Biochemist: Our target is a DUF3873 domain-containing protein from Bacteroidota, possibly just one domain of it. The binder is a nanobody, and numbering runs sequentially along each chain.

Target sequence: MATRMTINGVSTCTEAGTEKYEKFQTGIGRRRRTLVQYDYRHTDGELFSCVKPTLDECRAARDKWLTAKEGKEDKR

Starting nanobody: QLQLVESGGGLVQAGGSMRLSCAASGSISGYFMGWHRQAPGKQRELVAAIVRHATVYDDSVKGRFTISRDNTKNTVYLQMNSLKVEDTAVYYCARWSNTDYGPDYWGQGTQVTVSS

Here is the predicted structure of the unmutated complex.
Amino acid sequence: MATRMTINGVSTCTEAGTEKYEKFQTGIGRRRRTLVQYDYRHTDGELFSCVKPTLDECRAARDKWLTAKEGKEDKR
Amino acid sequence: QLQLVESGGGLVQAGGSMRLSCAASGSISGYFMGWHRQAPGKQRELVAAIVRHATVYDDSVKGRFTISRDNTKNTVYLQMNSLKVEDTAVYYCARWSNTDYGPDYWGQGTQVTVSS
């Protein structure tokens, strides 16, 4: 299994309106740092994905994505 | 055993562009894949990583470098634009087998030299 968040190249975040996330390590030795893989399945079935240093940053990015998505719908 | 082979390195003038490729001997689908670099006298450090479509970059390359993947070709790319002398390094492709630890599969490295 590649990660807990991906099976066969597909996100395991399948329920609408839910999020999944997992911390992971990068780098070697003293340059190792932790990042967060984040998935959010919106109520319309679209998946938002990002990688950021913290969960708060991931959720902020999701909120920006949602705002941009809703703004496009309002224009029509 | 998974093998990673980098290509595309070489000599380039500052301000130029270069694209690195990393061919994997097996599936990369669903794995974190990444590029690290090691400059002379420094430790190997993360440049960029990708899982599915999500990406992360070191601040020093953000806006200039783009990581991408083609799962059908089991290949990861690093597009490097607006190259600087400080980007001179050996660039290594890597894969994570266990996200609780750092990458454990590495390529042989490809030299990128940026001249002024």

What is the site like?

Structural biologist: The target's strands present hydrophobic F24, L35 and V51 beside polar Q37 and S49 and acidic E22 and D39. Loops add the region around G9 and a basic stretch, R30 to R32. The structures are computed, and every verdict on binding is a prediction from a modelled interface, not a measurement.

Biochemist: What does the first trial, V56Y in CDR2, do?

Structural biologist: Predicted affinity rises sharply, making this the running best. Valine lies against target L35 and V51, and tyrosine keeps both while reaching P53. The larger ring probably covers this hydrophobic patch more fully.

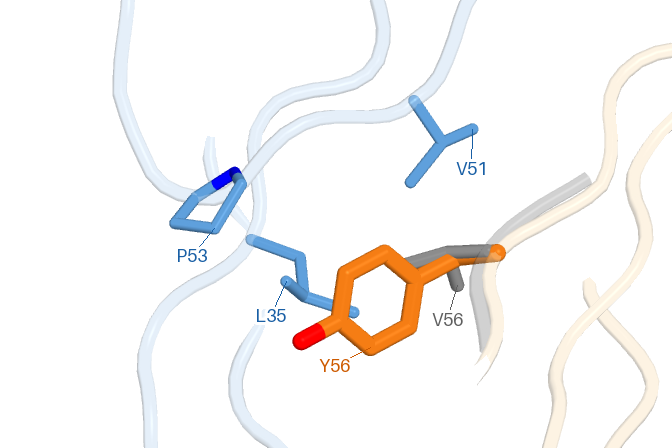
V56Y beside target L35, V51 and P53, with the old side chain gray, the new one orange and target residues blue. In every panel, a dashed line is a polar contact in that particular model; the discussion ignores those that don't recur across predictions.

Biochemist: And S97M, in CDR3?

Structural biologist: Predicted binding is about the same, so the swap is set aside. Serine only grazes target M1 and A2, and methionine finds no lasting contact despite its length.

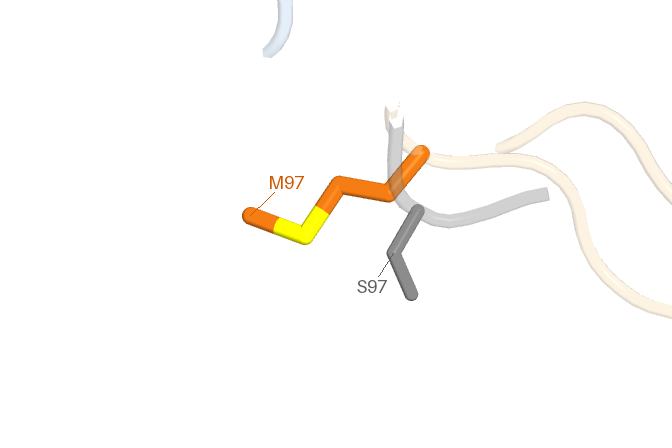
S97M, with no target residue near enough to draw.

Biochemist: What about Y31F in CDR1 with R52H in CDR2?

Structural biologist: The modelled interface deteriorates badly. Phenylalanine still touches target M1 but loses the hydrogen bond to its backbone. Histidine stays against target T6, but gives up arginine's salt bridge to D39 and hydrogen bonds to M5, T6 and S49. Either swap could contribute.

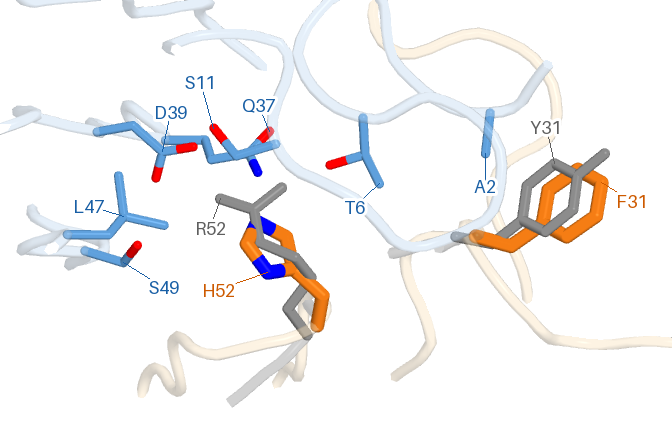
R52H and Y31F near target A2, T6, D39 and S49.

Biochemist: Suppose Y31F comes with Y56I instead?

Structural biologist: That is predicted to bind far worse than the running best. The bond to target M1 goes again, while isoleucine keeps target L35 and V51 but trades P53 for K52. This trial alone cannot separate the effects.

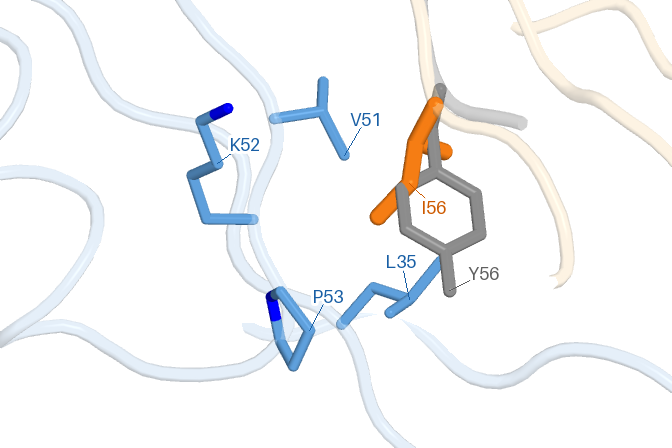
Y56I among target L35, V51, K52 and P53.

Biochemist: How does A54G, in CDR2, fare?

Structural biologist: It is much less likely to bind, by the model. Alanine nestles against target S49 and C50, whereas the glycine variant cannot be placed reliably. Losing the methyl group may both remove a snug contact and loosen the loop.

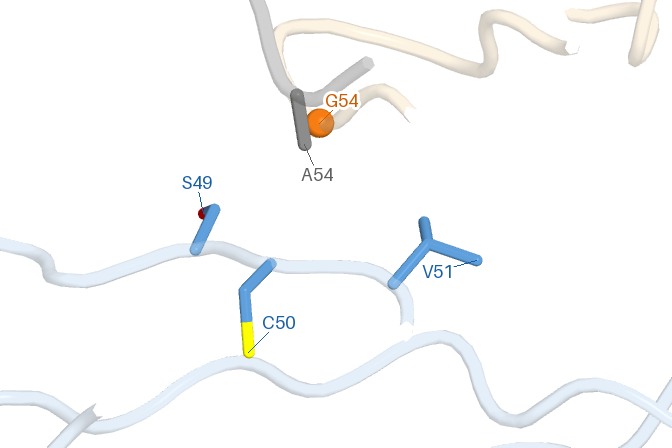
A54G beside target S49, C50 and V51.

Biochemist: And Y56I by itself?

Structural biologist: Predicted affinity falls steeply. Isoleucine retains target L35 and V51 but misses P53. Elsewhere, binder D58 loses its salt bridge to target R33, and binder Q43 its hydrogen bond to target R30. Hydrophobicity without tyrosine's reach and shape seems insufficient.

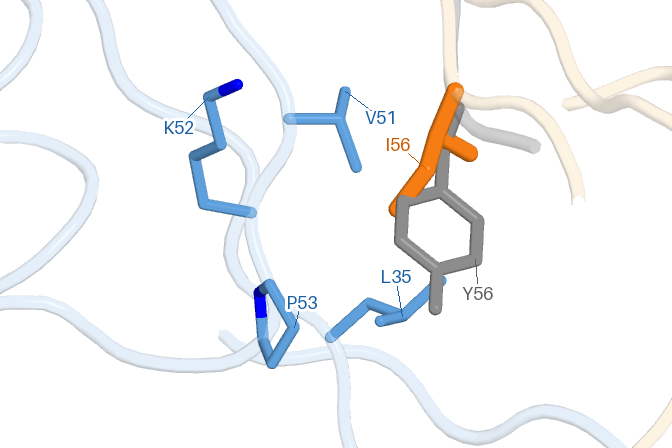
Y56I with target L35, V51, K52 and P53.

Biochemist: What happens with V51L and R52S, neighbours in CDR2?

Structural biologist: Together they are predicted to impair binding severely. In the running best, valine meets target Q37 and arginine pairs with target D39. Serine lacks arginine's length and charge, but without a dependable model of the complex, the new contacts are unknown.

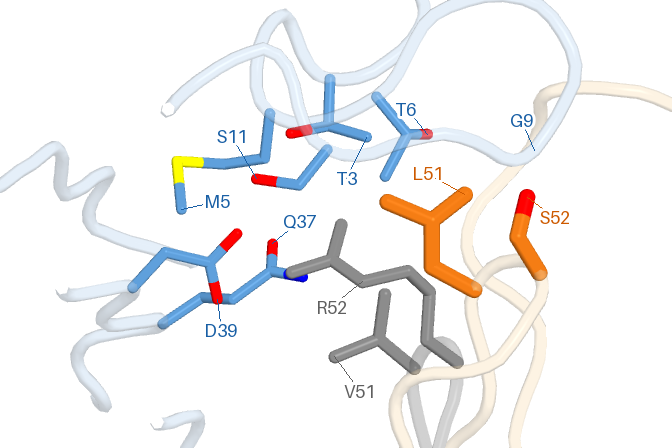
V51L and R52S near target T6, S11, Q37 and D39.

Biochemist: What does R52N do alone?

Structural biologist: It is predicted to bind far worse. Asparagine merely brushes target T6, G9 and Q37, and arginine's salt bridge and hydrogen bonds vanish. This isolated swap suggests that the position needs a long, positive side chain.

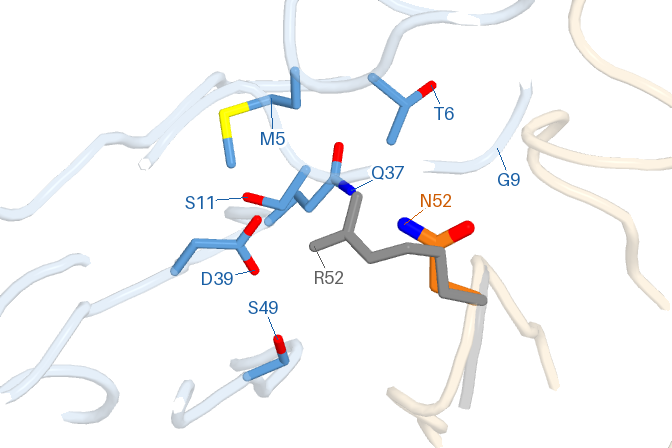
R52N near target T6, G9, Q37 and D39.

Biochemist: How about G30V in CDR1 with Y56S?

Structural biologist: Predicted affinity drops a long way. Glycine skims target A2, T3 and T6, and tyrosine covers the patch around target L35. The variant has no trustworthy placement. Losing the ring is a plausible cause, though valine could also strain CDR1.

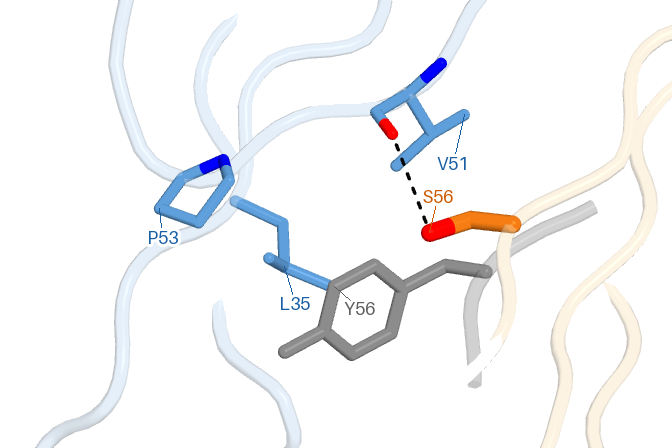
Y56S beside target L35, V51 and P53.

Biochemist: And V51P with the CDR3 swap D100Y?

Structural biologist: The modelled interface improves, and both join V56Y in the running best. Proline extends valine's contact with target Q37 to target F24 and V51. Tyrosine only grazes target Q25 and R32, but removes a negative charge near E22. Meanwhile binder S29 engages target N8 and G9, although binder R52 loses its hydrogen bonds to target M5 and T6. Better packing or less repulsion could be responsible.

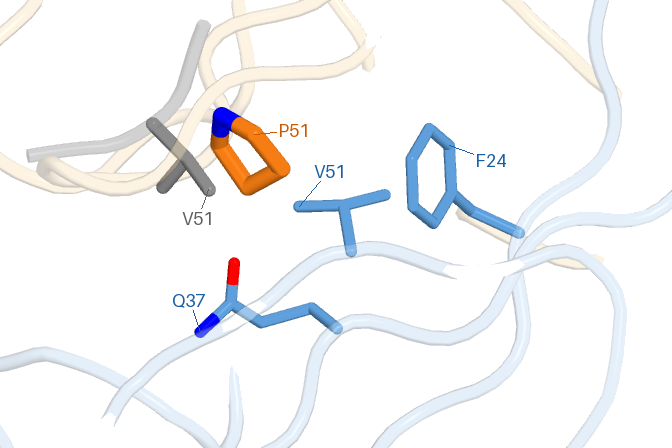
V51P beside target F24, Q37 and V51.

Biochemist: What if S97M is now combined with Y100D?

Structural biologist: Predicted affinity holds about level, so the running best stands. Methionine reaches target M1, where serine has no stable contact, and aspartate skims target Q25 much as tyrosine does. That points to proline as the source of the previous gain, though methionine could be masking a loss.

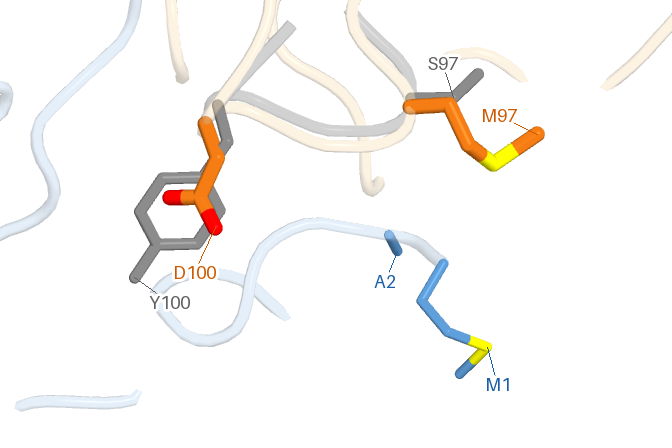
Y100D and S97M with target M1 and A2.

Biochemist: What about R52H with T99H in CDR3?

Structural biologist: The pair is predicted to bind worse. Binder H52 lacks arginine's links to target D39 and S49. Binder H99 preserves threonine's hydrogen bonds to target E22 and Q25 and adds contact with T3, but drops the bond to K23. Losing arginine is the likelier cause, though it is not isolated here.

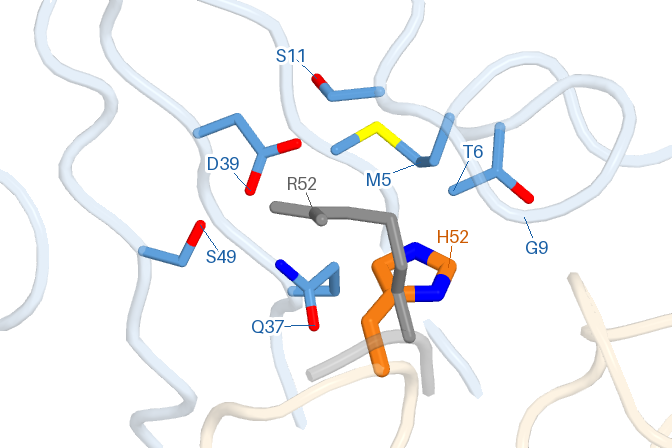
R52H near target T6, Q37, D39 and S49.

Biochemist: How does S29Y, in CDR1, turn out?

Structural biologist: The modelled interface deteriorates. Serine rests against target N8 and makes a backbone hydrogen bond with G9. Tyrosine loses that bond and hardly meets N8, while binder R52 slips off target T6 and S11. The ring may be too bulky for this close approach.

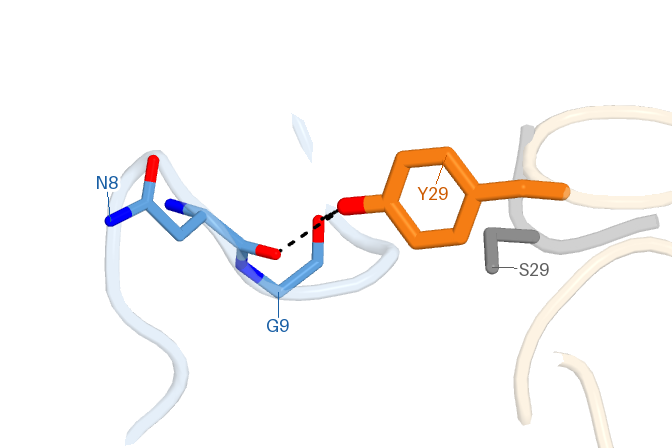
S29Y beside target N8 and G9.

Biochemist: And F32A, in the same loop?

Structural biologist: Predicted binding is essentially unchanged, and the swap is not kept. Phenylalanine touches target M5, E22, F24 and Q37, while alanine makes no consistent contact. Apparently the ring brings little net benefit for all that it touches.

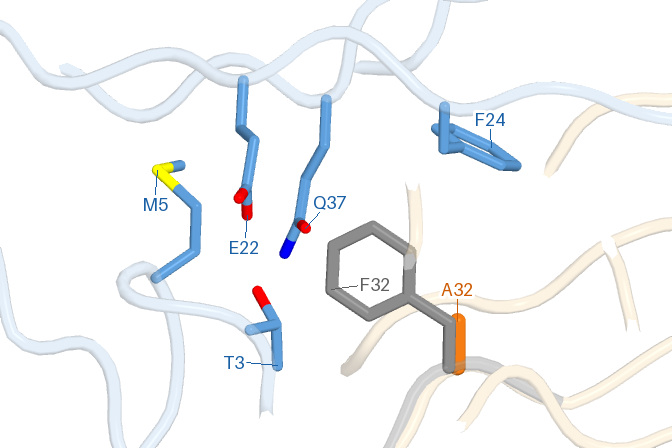
F32A near target M5, E22, F24 and Q37.

Biochemist: What does P103Y do in CDR3?

Structural biologist: It is predicted to impair binding greatly. Proline just brushes target Q25, whereas tyrosine meets T26 and hydrogen-bonds to the backbone of G27. However, binder S29 loses target N8 and G9, and binder F32 loses target M5. Proline may hold a loop shape that seats the whole nanobody.

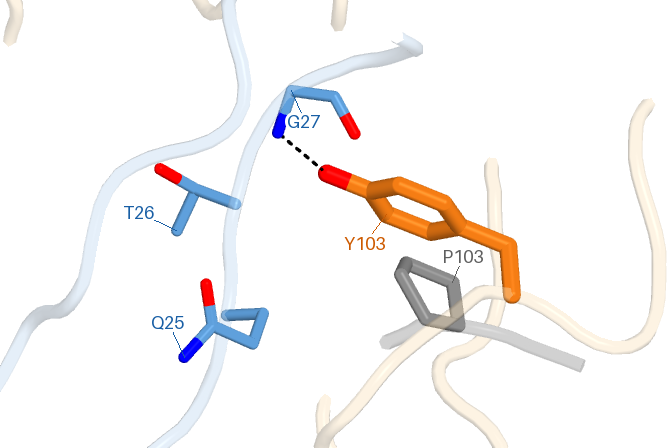
P103Y beside target Q25, T26 and G27.

Biochemist: What about S29D?

Structural biologist: That variant is less likely to bind, by the model. Aspartate makes hydrogen bonds with target R4 and G9, but gives up serine's contact with N8 and its backbone-to-backbone pairing with G9. Taken with S29Y, this suggests that a small, neutral residue fits best.

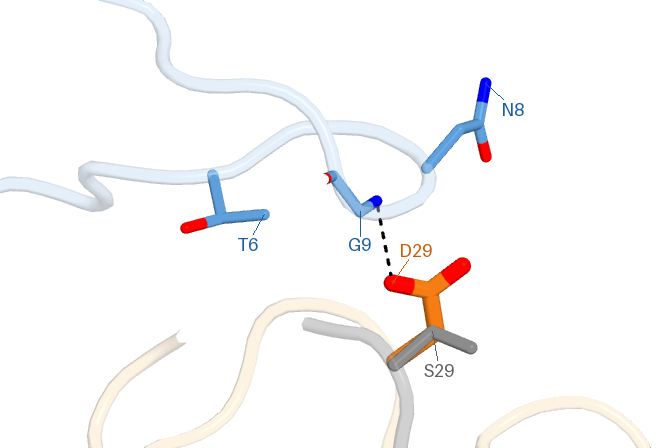
S29D near target T6, N8 and G9.

Biochemist: And R52K?

Structural biologist: Predicted affinity falls. Lysine keeps the salt bridge to target D39, but loses the hydrogen bond to S49 and contact with G9 and S11. Binder S29 also disengages. Charge alone seems insufficient, perhaps because arginine's broad guanidinium group can serve several partners at once.

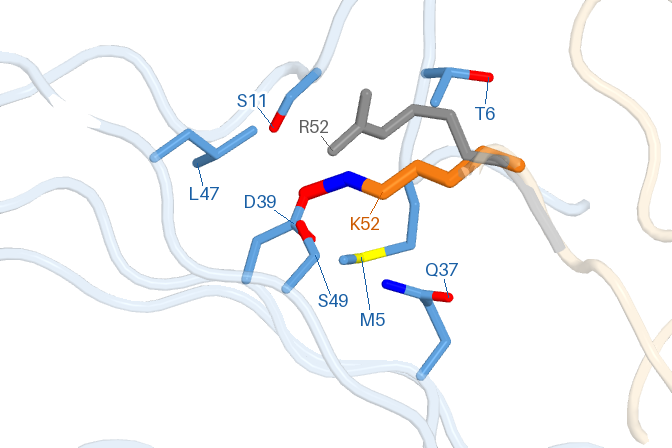
R52K among target T6, S11, Q37, D39 and S49.

Biochemist: How does F32P fare?

Structural biologist: It is predicted to bind better and becomes the running best. Proline touches only target T3, in place of the ring's contacts with M5, E22, F24 and Q37. The contacts do not readily explain the gain. Since alanine makes little difference here, proline may help by restraining CDR1.

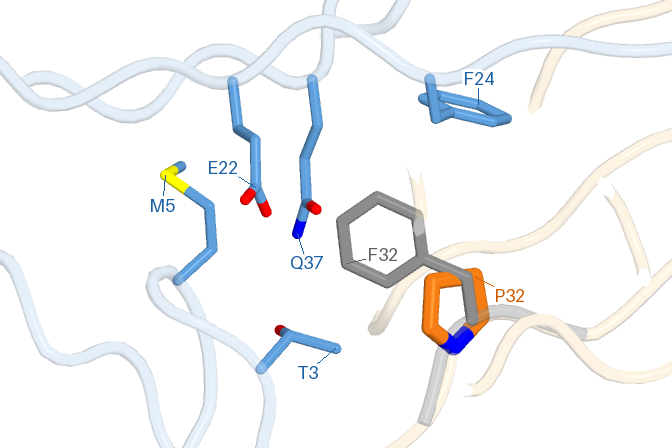
F32P near target T3, M5, E22, F24 and Q37.

Biochemist: Which design ranks highest overall?

Structural biologist: The one carrying F32P, V51P, V56Y and D100Y, which is predicted to bind far better than the start.

Final sequence: QLQLVESGGGLVQAGGSMRLSCAASGSISGYPMGWHRQAPGKQRELVAAIPRHATYYDDSVKGRFTISRDNTKNTVYLQMNSLKVEDTAVYYCARWSNTYYGPDYWGQGTQVTVSS

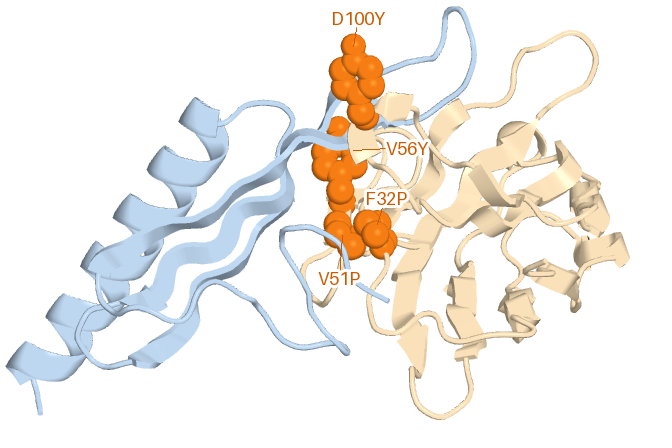
The final complex, with the target pale blue, the binder pale orange and side chains that differ from the start as orange spheres.

Biochemist: So what does this target want from a binder?

Structural biologist: The predictions favor an interface built on CDR2: arginine at 52 for target D39 and S49, alanine at 54 against target S49 and C50, and tyrosine at 56 across target L35, V51 and P53. They also favor serine at 29 beside target G9, and prolines at 32, 103 and probably 51, perhaps for loop shape. Positions 97 and 100 appear tolerant. The swaps to avoid are those that shrink 54 or 56, put bulk or negative charge at 29, exchange proline at 103 for a large aromatic, or replace arginine at 52, even with lysine.